Single replacements in a minibinder against an ArsR family regulator

The target, an ArsR family transcriptional regulator from Bacillaceae: MLMPDVYRALGDLTRRRIISMLKQREMTQKEIVEAFTISQPAIKKHLKILLEEEMIAESSNGKYRIYSINYYTLQNAYNEMLQYIGELLDDQLVSLKNYVEKGEFRDEQSEGLRDETDCS

The starting binder, 67 residues long: MDKNSEDYKSFKSFLKEQVAIRLAQVLPELALRILKIEKSPKKAARRIKTLYEKAAKILIKVYKKID

Backbone model:
Amino acid sequence: MLMPDVYRALGDLTRRRIISMLKQREMTQKEIVEAFTISQPAIKKHLKILLEEEMIAESSNGKYRIYSINYYTLQNAYNEMLQYIGELLDDQLVSLKNYVEKGEFRDEQSEGLRDETDCS
Amino acid sequence: MDKNSEDYKSFKSFLKEQVAIRLAQVLPELALRILKIEKSPKKAARRIKTLYEKAAKILIKVYKKID
């Protein structure tokens, strides 16, 4: 499976922090810039990428731009990431569980209590 | 896809972190199941050591696939 297209939006720590802030409330560009120590042009580049990936939406209040989360796109991006991780890891986790379960019944050899729990 | 981009490299690191977290959430539970099954302390310790060795090999294998 090819790397999902979410890497552009979710790959950068600054963009993940912008998303995290906007999950709490809508913010102006000025408010976002003030939360970071990097330059305003760098923040604007991050916002442009997030807009292009449809992770955020922009609205205008006359002179000011207001940014908000696109929750449907964000949810889809996380689901794609989780699916990719599952493809890499899930069969390996089953192998660990099987290793543990092979020894699960070793101490129950002489008791007959397990037959009484199956009536209903 | 630009496999040398900063976004791609940073995303791979983020994925590795998520894999490690998911594996770390499972291991204590499995170790506790071994402790409940194995009455011999020496056998329990040996099986738990093997569990973590298998987990470490899985982590390395998955990291190589992400790279």
């Amino acid at each position: 499976m090819l790397m999902p297209d979410v890497y552009r939006a979710l790959g950068d720590l600054t963009r993940r922090r912008i998303i995290s802030m906007l999950k709490q409330r809508e913010m102006t560009q000025k408010e976002i810039v003030e939360a970071f120590t990097i330059s305003q042009p760098a923040i604007k580049k991050h916002l442009k990428i997030l807009l292009e990936e449809e992770m955020i939406a922009e609205s205008s209040n006359g002179k000011y731009r207001i940014y908000s989360i696109n929750y449907y796109t964000l949810q889809n991006a996380y689901n794609e990431m989780l699916q990719y991780i599952g493809e890499l890891l899930d069969d390996q986790l089953v192998s660990l569980k099987n290793y543990v379960e092979k020894g699960e019944f070793r101490d129950e050899q002489s008791e007959g209590l397990r037959d009484e729990t199956d009536c209903s | 896809m630009d496999k040398n981009s900063e976004d791609y490299k940073s995303f791979k690191s983020f994925l590795k972190e998520q894999v490690a977290i998911r594996l770390a959430q499972v291991l204590p539970e499995l170790a506790l199941r071994i402790l409940k099954i194995e009455k011999s302390p020496k056998k329990a310790a040996r099986r738990i050591k093997t569990l973590y060795e298998k987990a470490a090999k899985i982590l390395i294998k998955v990291y190589k696939k992400i790279d």

The binder laid two helices along an extended, largely hydrophobic site. Its first helix began against target M3, V6, Y7, L10 and M81, then ran past target I85 and L89 to V100. Its second helix returned along target Y99, L96, Q92 and L88. Charged target residues, including R15, D90 and E101, bordered this surface.

All structures and binding changes here were computed rather than measured, and reflect how a model judged each variant's interface. Each variant made one replacement in the template, meaning the best design up to that point.

Variant 1. F14->L replaced a first-helix phenylalanine that lay against target R16 and M81. Predicted binding to the target was reduced, and the template stood. The leucine kept target R16 but lost M81, while binder L15 and K54 let go of target M3 and L96, respectively. The smaller side chain probably could not span both of the ring's partners.

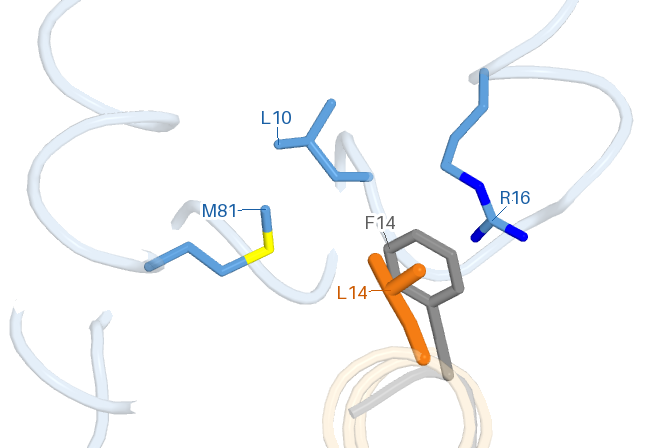
F14->L beside target L10, R16 and M81, with the old side chain in gray, the new one in orange and target residues in blue. Throughout, dashed lines are the polar contacts of just the one model drawn; the text goes by what most predictions agree on, which may be fewer bonds.

Variant 2. V19->A shortened a first-helix side chain that rested on target I85 and L89. The modelled interaction suffered, so valine stayed. Alanine only grazed those two residues, and new contacts elsewhere with target V100 and L89 did not compensate. Removing two methyl groups likely left this hydrophobic stretch underfilled.

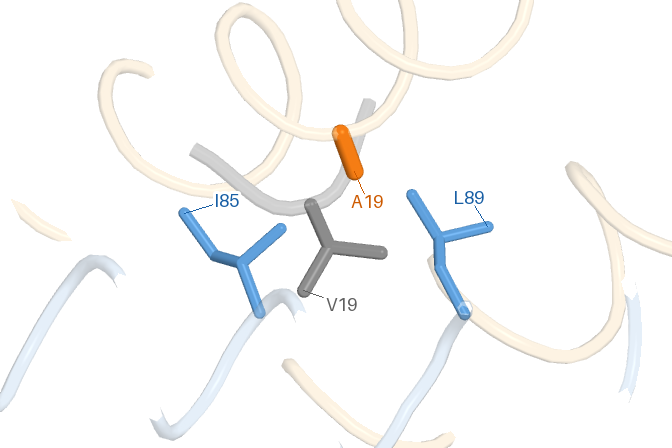
V19->A with target I85 and L89.

Variant 3. R33->K changed an arginine, late in the first helix, that formed salt bridges with target E101 and E104. Here the replacement raised predicted binding, and the variant became the template. The lysine lay against target V100, with neither salt bridge evident in this model. Its slimmer side chain may have fitted better beside the valine while keeping a positive charge near the glutamates.

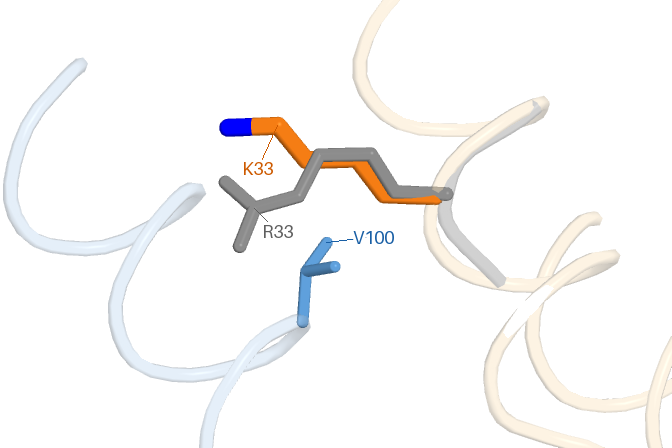
R33->K with target V100, the old binder superimposed on the new pose.

Variant 4. T50->S removed a methyl group from a second-helix residue that leaned on target Y99. Relative to the template, it seemed to leave predicted complex formation unaffected, and it was not adopted. Serine made a hydrogen bond to target Y99, perhaps an even trade for the lost packing.

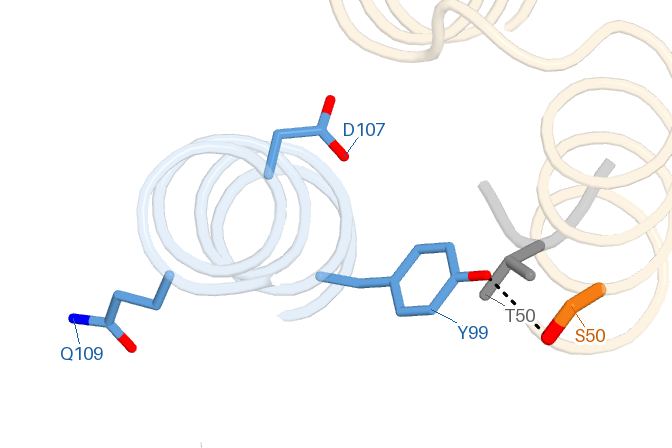
T50->S with target Y99, D107 and Q109.

Variant 5. F14->L was made on the template now carrying K33, where the phenylalanine still contacted target R16 and M81. Predicted binding fell sharply, and the variant was dropped. Leucine again held only target R16, and this time binder V19 lost target I85. The loss of target M81 in both backgrounds suggested that the ring's reach mattered.

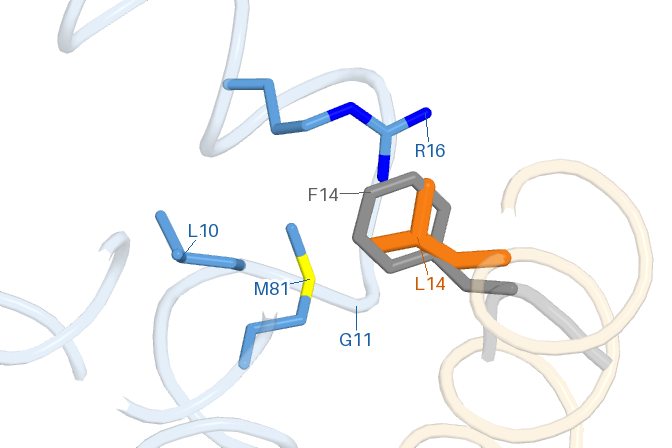
F14->L with target L10, G11, R16 and M81.

Variant 6. K54->L removed the charge from a second-helix position that lay alongside target Y99. The computed interaction was essentially unaffected, and the template kept its lysine. Leucine touched target L96, Y99 and F105, but binder L51 lost target L96. The packing may simply have been redistributed between neighbours.

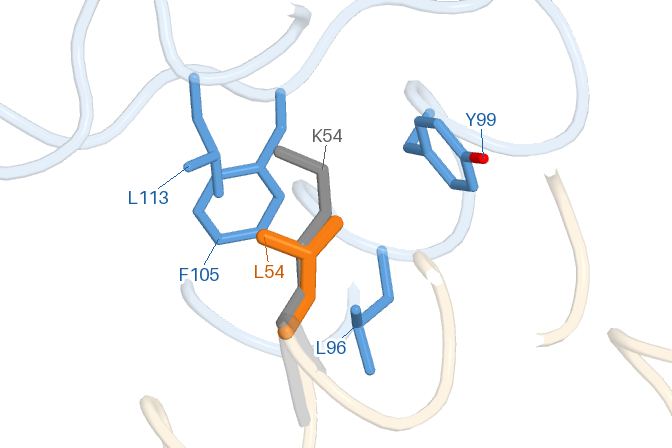
K54->L with target L96, Y99, F105 and L113, the old binder superimposed on the new pose.

Variant 7. F14->Y added a hydroxyl to the ring that sat against target R16 and M81. This lowered predicted binding, and phenylalanine was retained. Tyrosine kept both partners, and the only loss was between binder F11 and target P4, so the contacts explained little. One possibility was that the hydroxyl gave up water without finding a hydrogen bond in return.

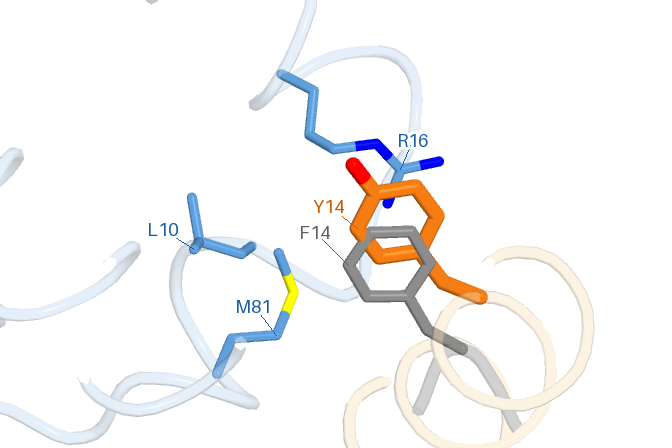
F14->Y with target L10, R16 and M81.

Variant 8. I34->L moved the branch point of a first-helix side chain in contact with target V100. Compared with the template, modelled complex formation seemed about the same, and isoleucine stayed. Leucine still met target V100, and binder V26 picked up target L93. Either isomer apparently supplied enough hydrophobic surface here.

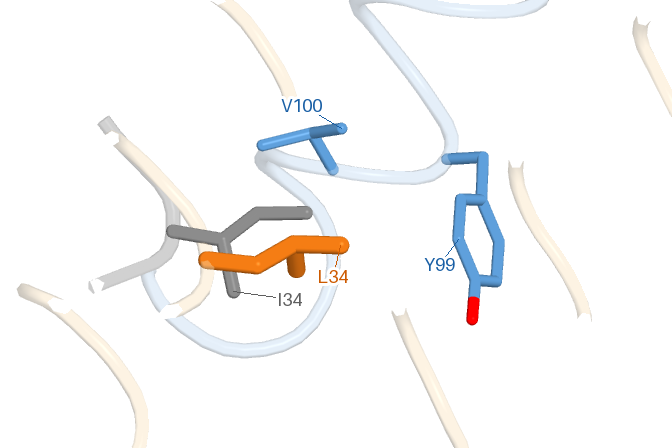
I34->L with target Y99 and V100.

Variant 9. R46->P replaced a second-helix arginine that had no persistent contact with the target. Predicted binding was about unchanged, and the replacement was not carried forward. Proline found no lasting partner either, although binder I37 settled against target V100. Proline often disrupts helices, and may have been tolerated because the position lay early in this one.

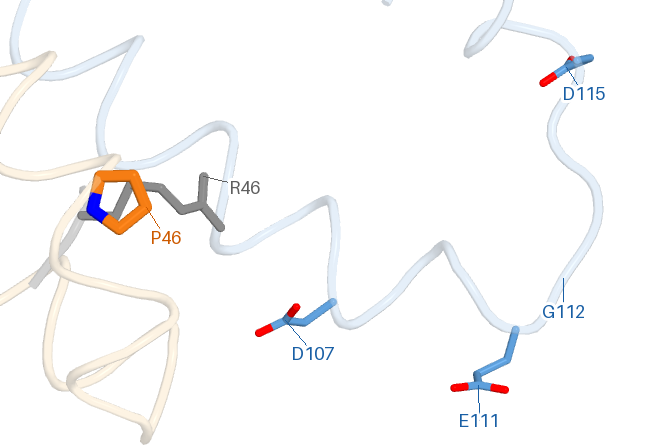
R46->P with target D107, E111, G112 and D115.

Variant 10. Y8->F took the hydroxyl off a first-helix tyrosine nestled against target M3 and Y7. The predicted interaction suffered badly, so tyrosine remained. Phenylalanine kept target Y7 but lost M3. Binder F11 and L15 lost target M3 as well, and F11 also lost target P4. The hydroxyl may have helped seat the target's N-terminal segment against this whole cluster, though no hydrogen bond was identified for it.

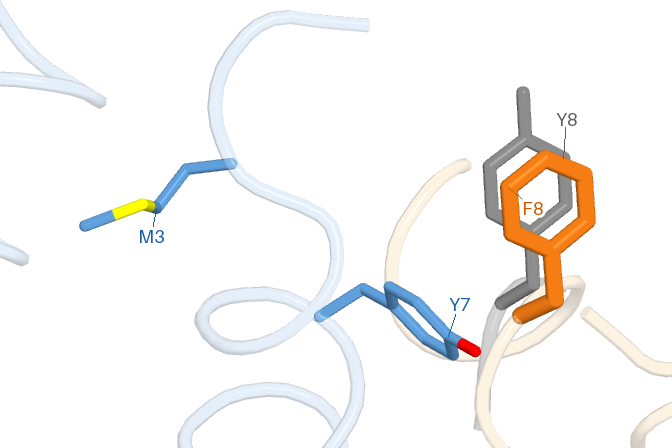
Y8->F with target M3 and Y7.

Variant 11. I37->V trimmed a residue at the end of the first helix that only brushed target V100. Here the replacement kept predicted binding steady, and the template stood. Valine rested against target E104 instead. This peripheral position probably contributed little with either side chain.

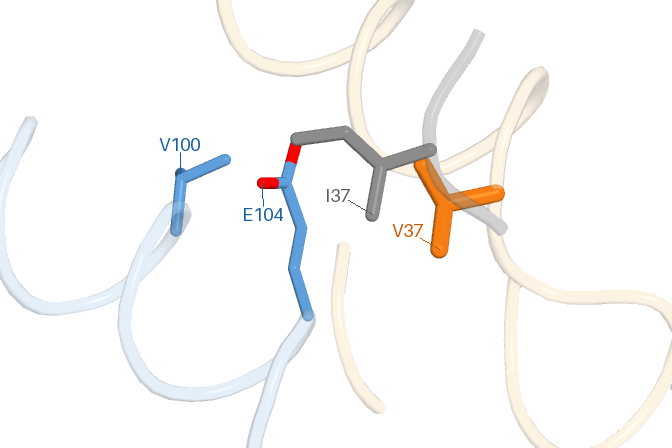
I37->V with target V100 and E104.

Variant 12. Q18->L put a branched hydrocarbon in place of a first-helix glutamine lying on target I85. Relative to the template, it was predicted to strongly disfavor complex formation, and it was discarded. Leucine still touched target I85, but binder Y8 lost target M3 and binder F11 lost target P4. Its bulk close to the backbone may have disturbed the packing farther along the helix.

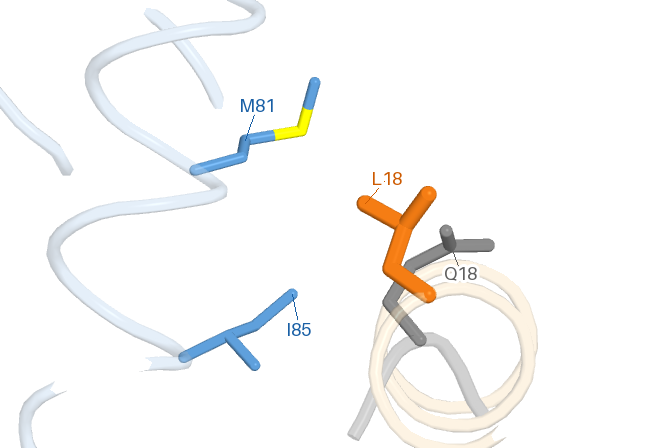
Q18->L with target M81 and I85.

Variant 13. R47->F replaced a second-helix arginine whose side chain hydrogen-bonded to the backbone of target Y99 and V100. The arginine also touched target G103 and bonded to Y99 through its own backbone. Computed binding was reduced, and arginine was kept. Phenylalanine lay against target F105, R106 and Q109, with none of those hydrogen bonds. Binder I34 and I37 gained target F105, binder K33 moved from target V100 to E101, and binder T50 lost target Y99. The new packing apparently could not replace the arginine's bonds, which may have capped the end of the target helix.

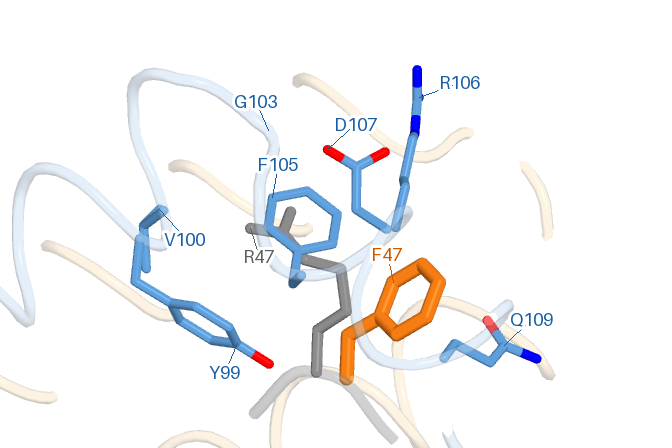
R47->F with target Y99, V100, G103, F105, R106 and Q109.

Variant 14. K39->R exchanged one basic residue for another in the loop between the binder's helices, where lysine had no stable target partner. The modelled interaction suffered, and the template stood. Arginine made no stable contact either, and the only loss was the distant one between binder F11 and target P4. The contacts did not explain this result.

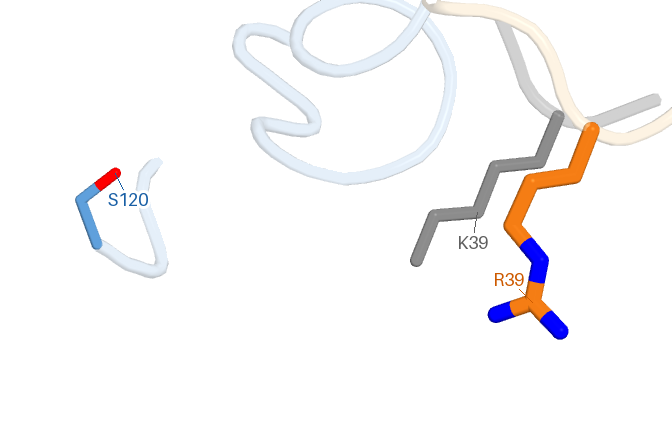
K39->R with target S120.

Variant 15. S10->G removed a first-helix side chain that only skimmed target G11 in the template, though it had hydrogen-bonded to that residue's backbone in the starting design. The replacement raised predicted binding, and this variant, carrying both G10 and K33, became the template. Glycine lightly touched target G11 and R16, while binder F11 lost target P4 and G11. Losing the P4 contact was therefore not a reliable sign of harm. The contacts gave no clear reason for the gain, but removing the side chain may have eased the fit between the two backbones.

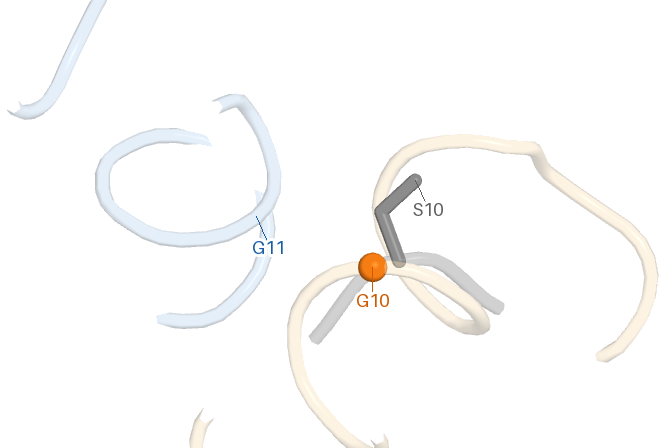
S10->G with target G11.

Variant 16. F11->W enlarged a first-helix ring surrounded by target M3, V6, Y7, L10 and M81. Against the new template, it seemed to disfavor complex formation in the model, and phenylalanine stayed. Tryptophan kept all the same partners, so no lost contact accounted for the decline. The pocket was probably already well filled, leaving the larger indole crowded.

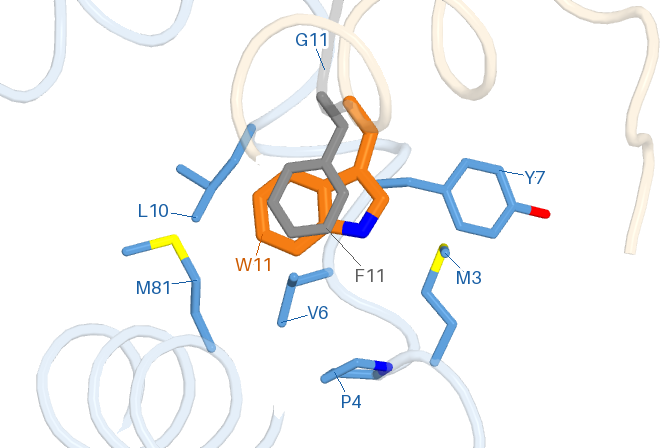
F11->W among target M3, V6, Y7, L10 and M81.

Variant 17. Q18->M replaced the glutamine that, in this template, contacted both target M81 and I85. Predicted binding was essentially unchanged, and glutamine was retained. Methionine kept both partners, while binder K12 gained target M3 and binder R22 gained target L93. Taken with the leucine result, this suggested that a long, flexible side chain mattered more than the amide, although the two replacements were made on different templates.

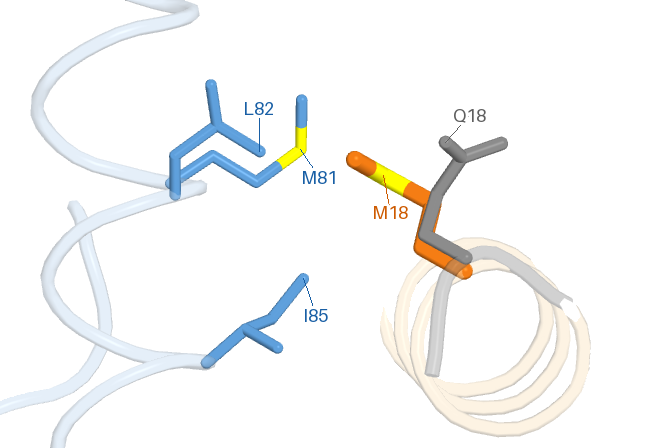
Q18->M with target M81, L82 and I85.

The best design overall was variant 15, which differed from the start by R33->K/S10->G. Its predicted binding was far better than that of the starting design, and its interface was modelled with confidence.

Its sequence: MDKNSEDYKGFKSFLKEQVAIRLAQVLPELALKILKIEKSPKKAARRIKTLYEKAAKILIKVYKKID

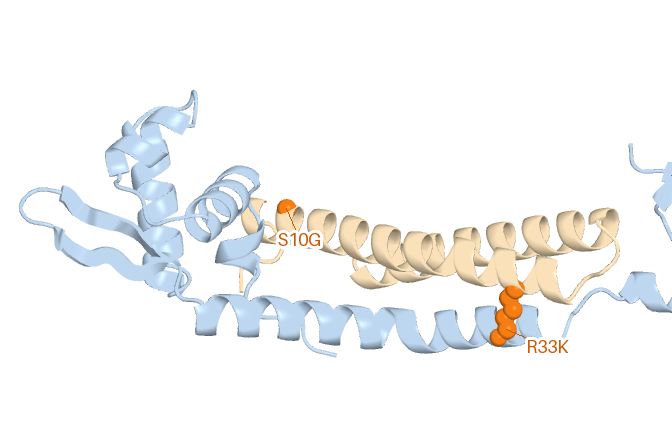
The final complex, with the target in pale blue, the binder in pale orange and the R33->K/S10->G positions as orange spheres.

The predictions favored a closely fitted aromatic cluster on the binder's first helix: Y8 against target M3 and Y7, F11 in the pocket lined by target V6, L10 and their neighbours, and F14 spanning target R16 and M81. Binder L15, Q18 and V19 extended this surface over target I85 and L89, with flexible glutamine or methionine suiting position 18 and valine preferred to alanine at 19. At the other end, the models favored arginine at binder position 47, bonded to the backbone of target Y99 and V100. Binder L30, L51, I58, V62 and I66 supplied further hydrophobic packing along the target helix but were never varied.

Both predicted gains came from smaller residues, glycine at binder position 10 facing target G11, and lysine at 33, which in the final model lay on target V100 and formed a salt bridge with E101. Binder positions 34, 37, 46, 50 and 54 each tolerated the one replacement tried, without benefit. The predictions argued most strongly against leucine at 14 or 18 and against removing the hydroxyl of Y8. They also disfavored tryptophan at 11, tyrosine at 14, alanine at 19, phenylalanine at 47 and, for no evident structural reason, arginine at 39.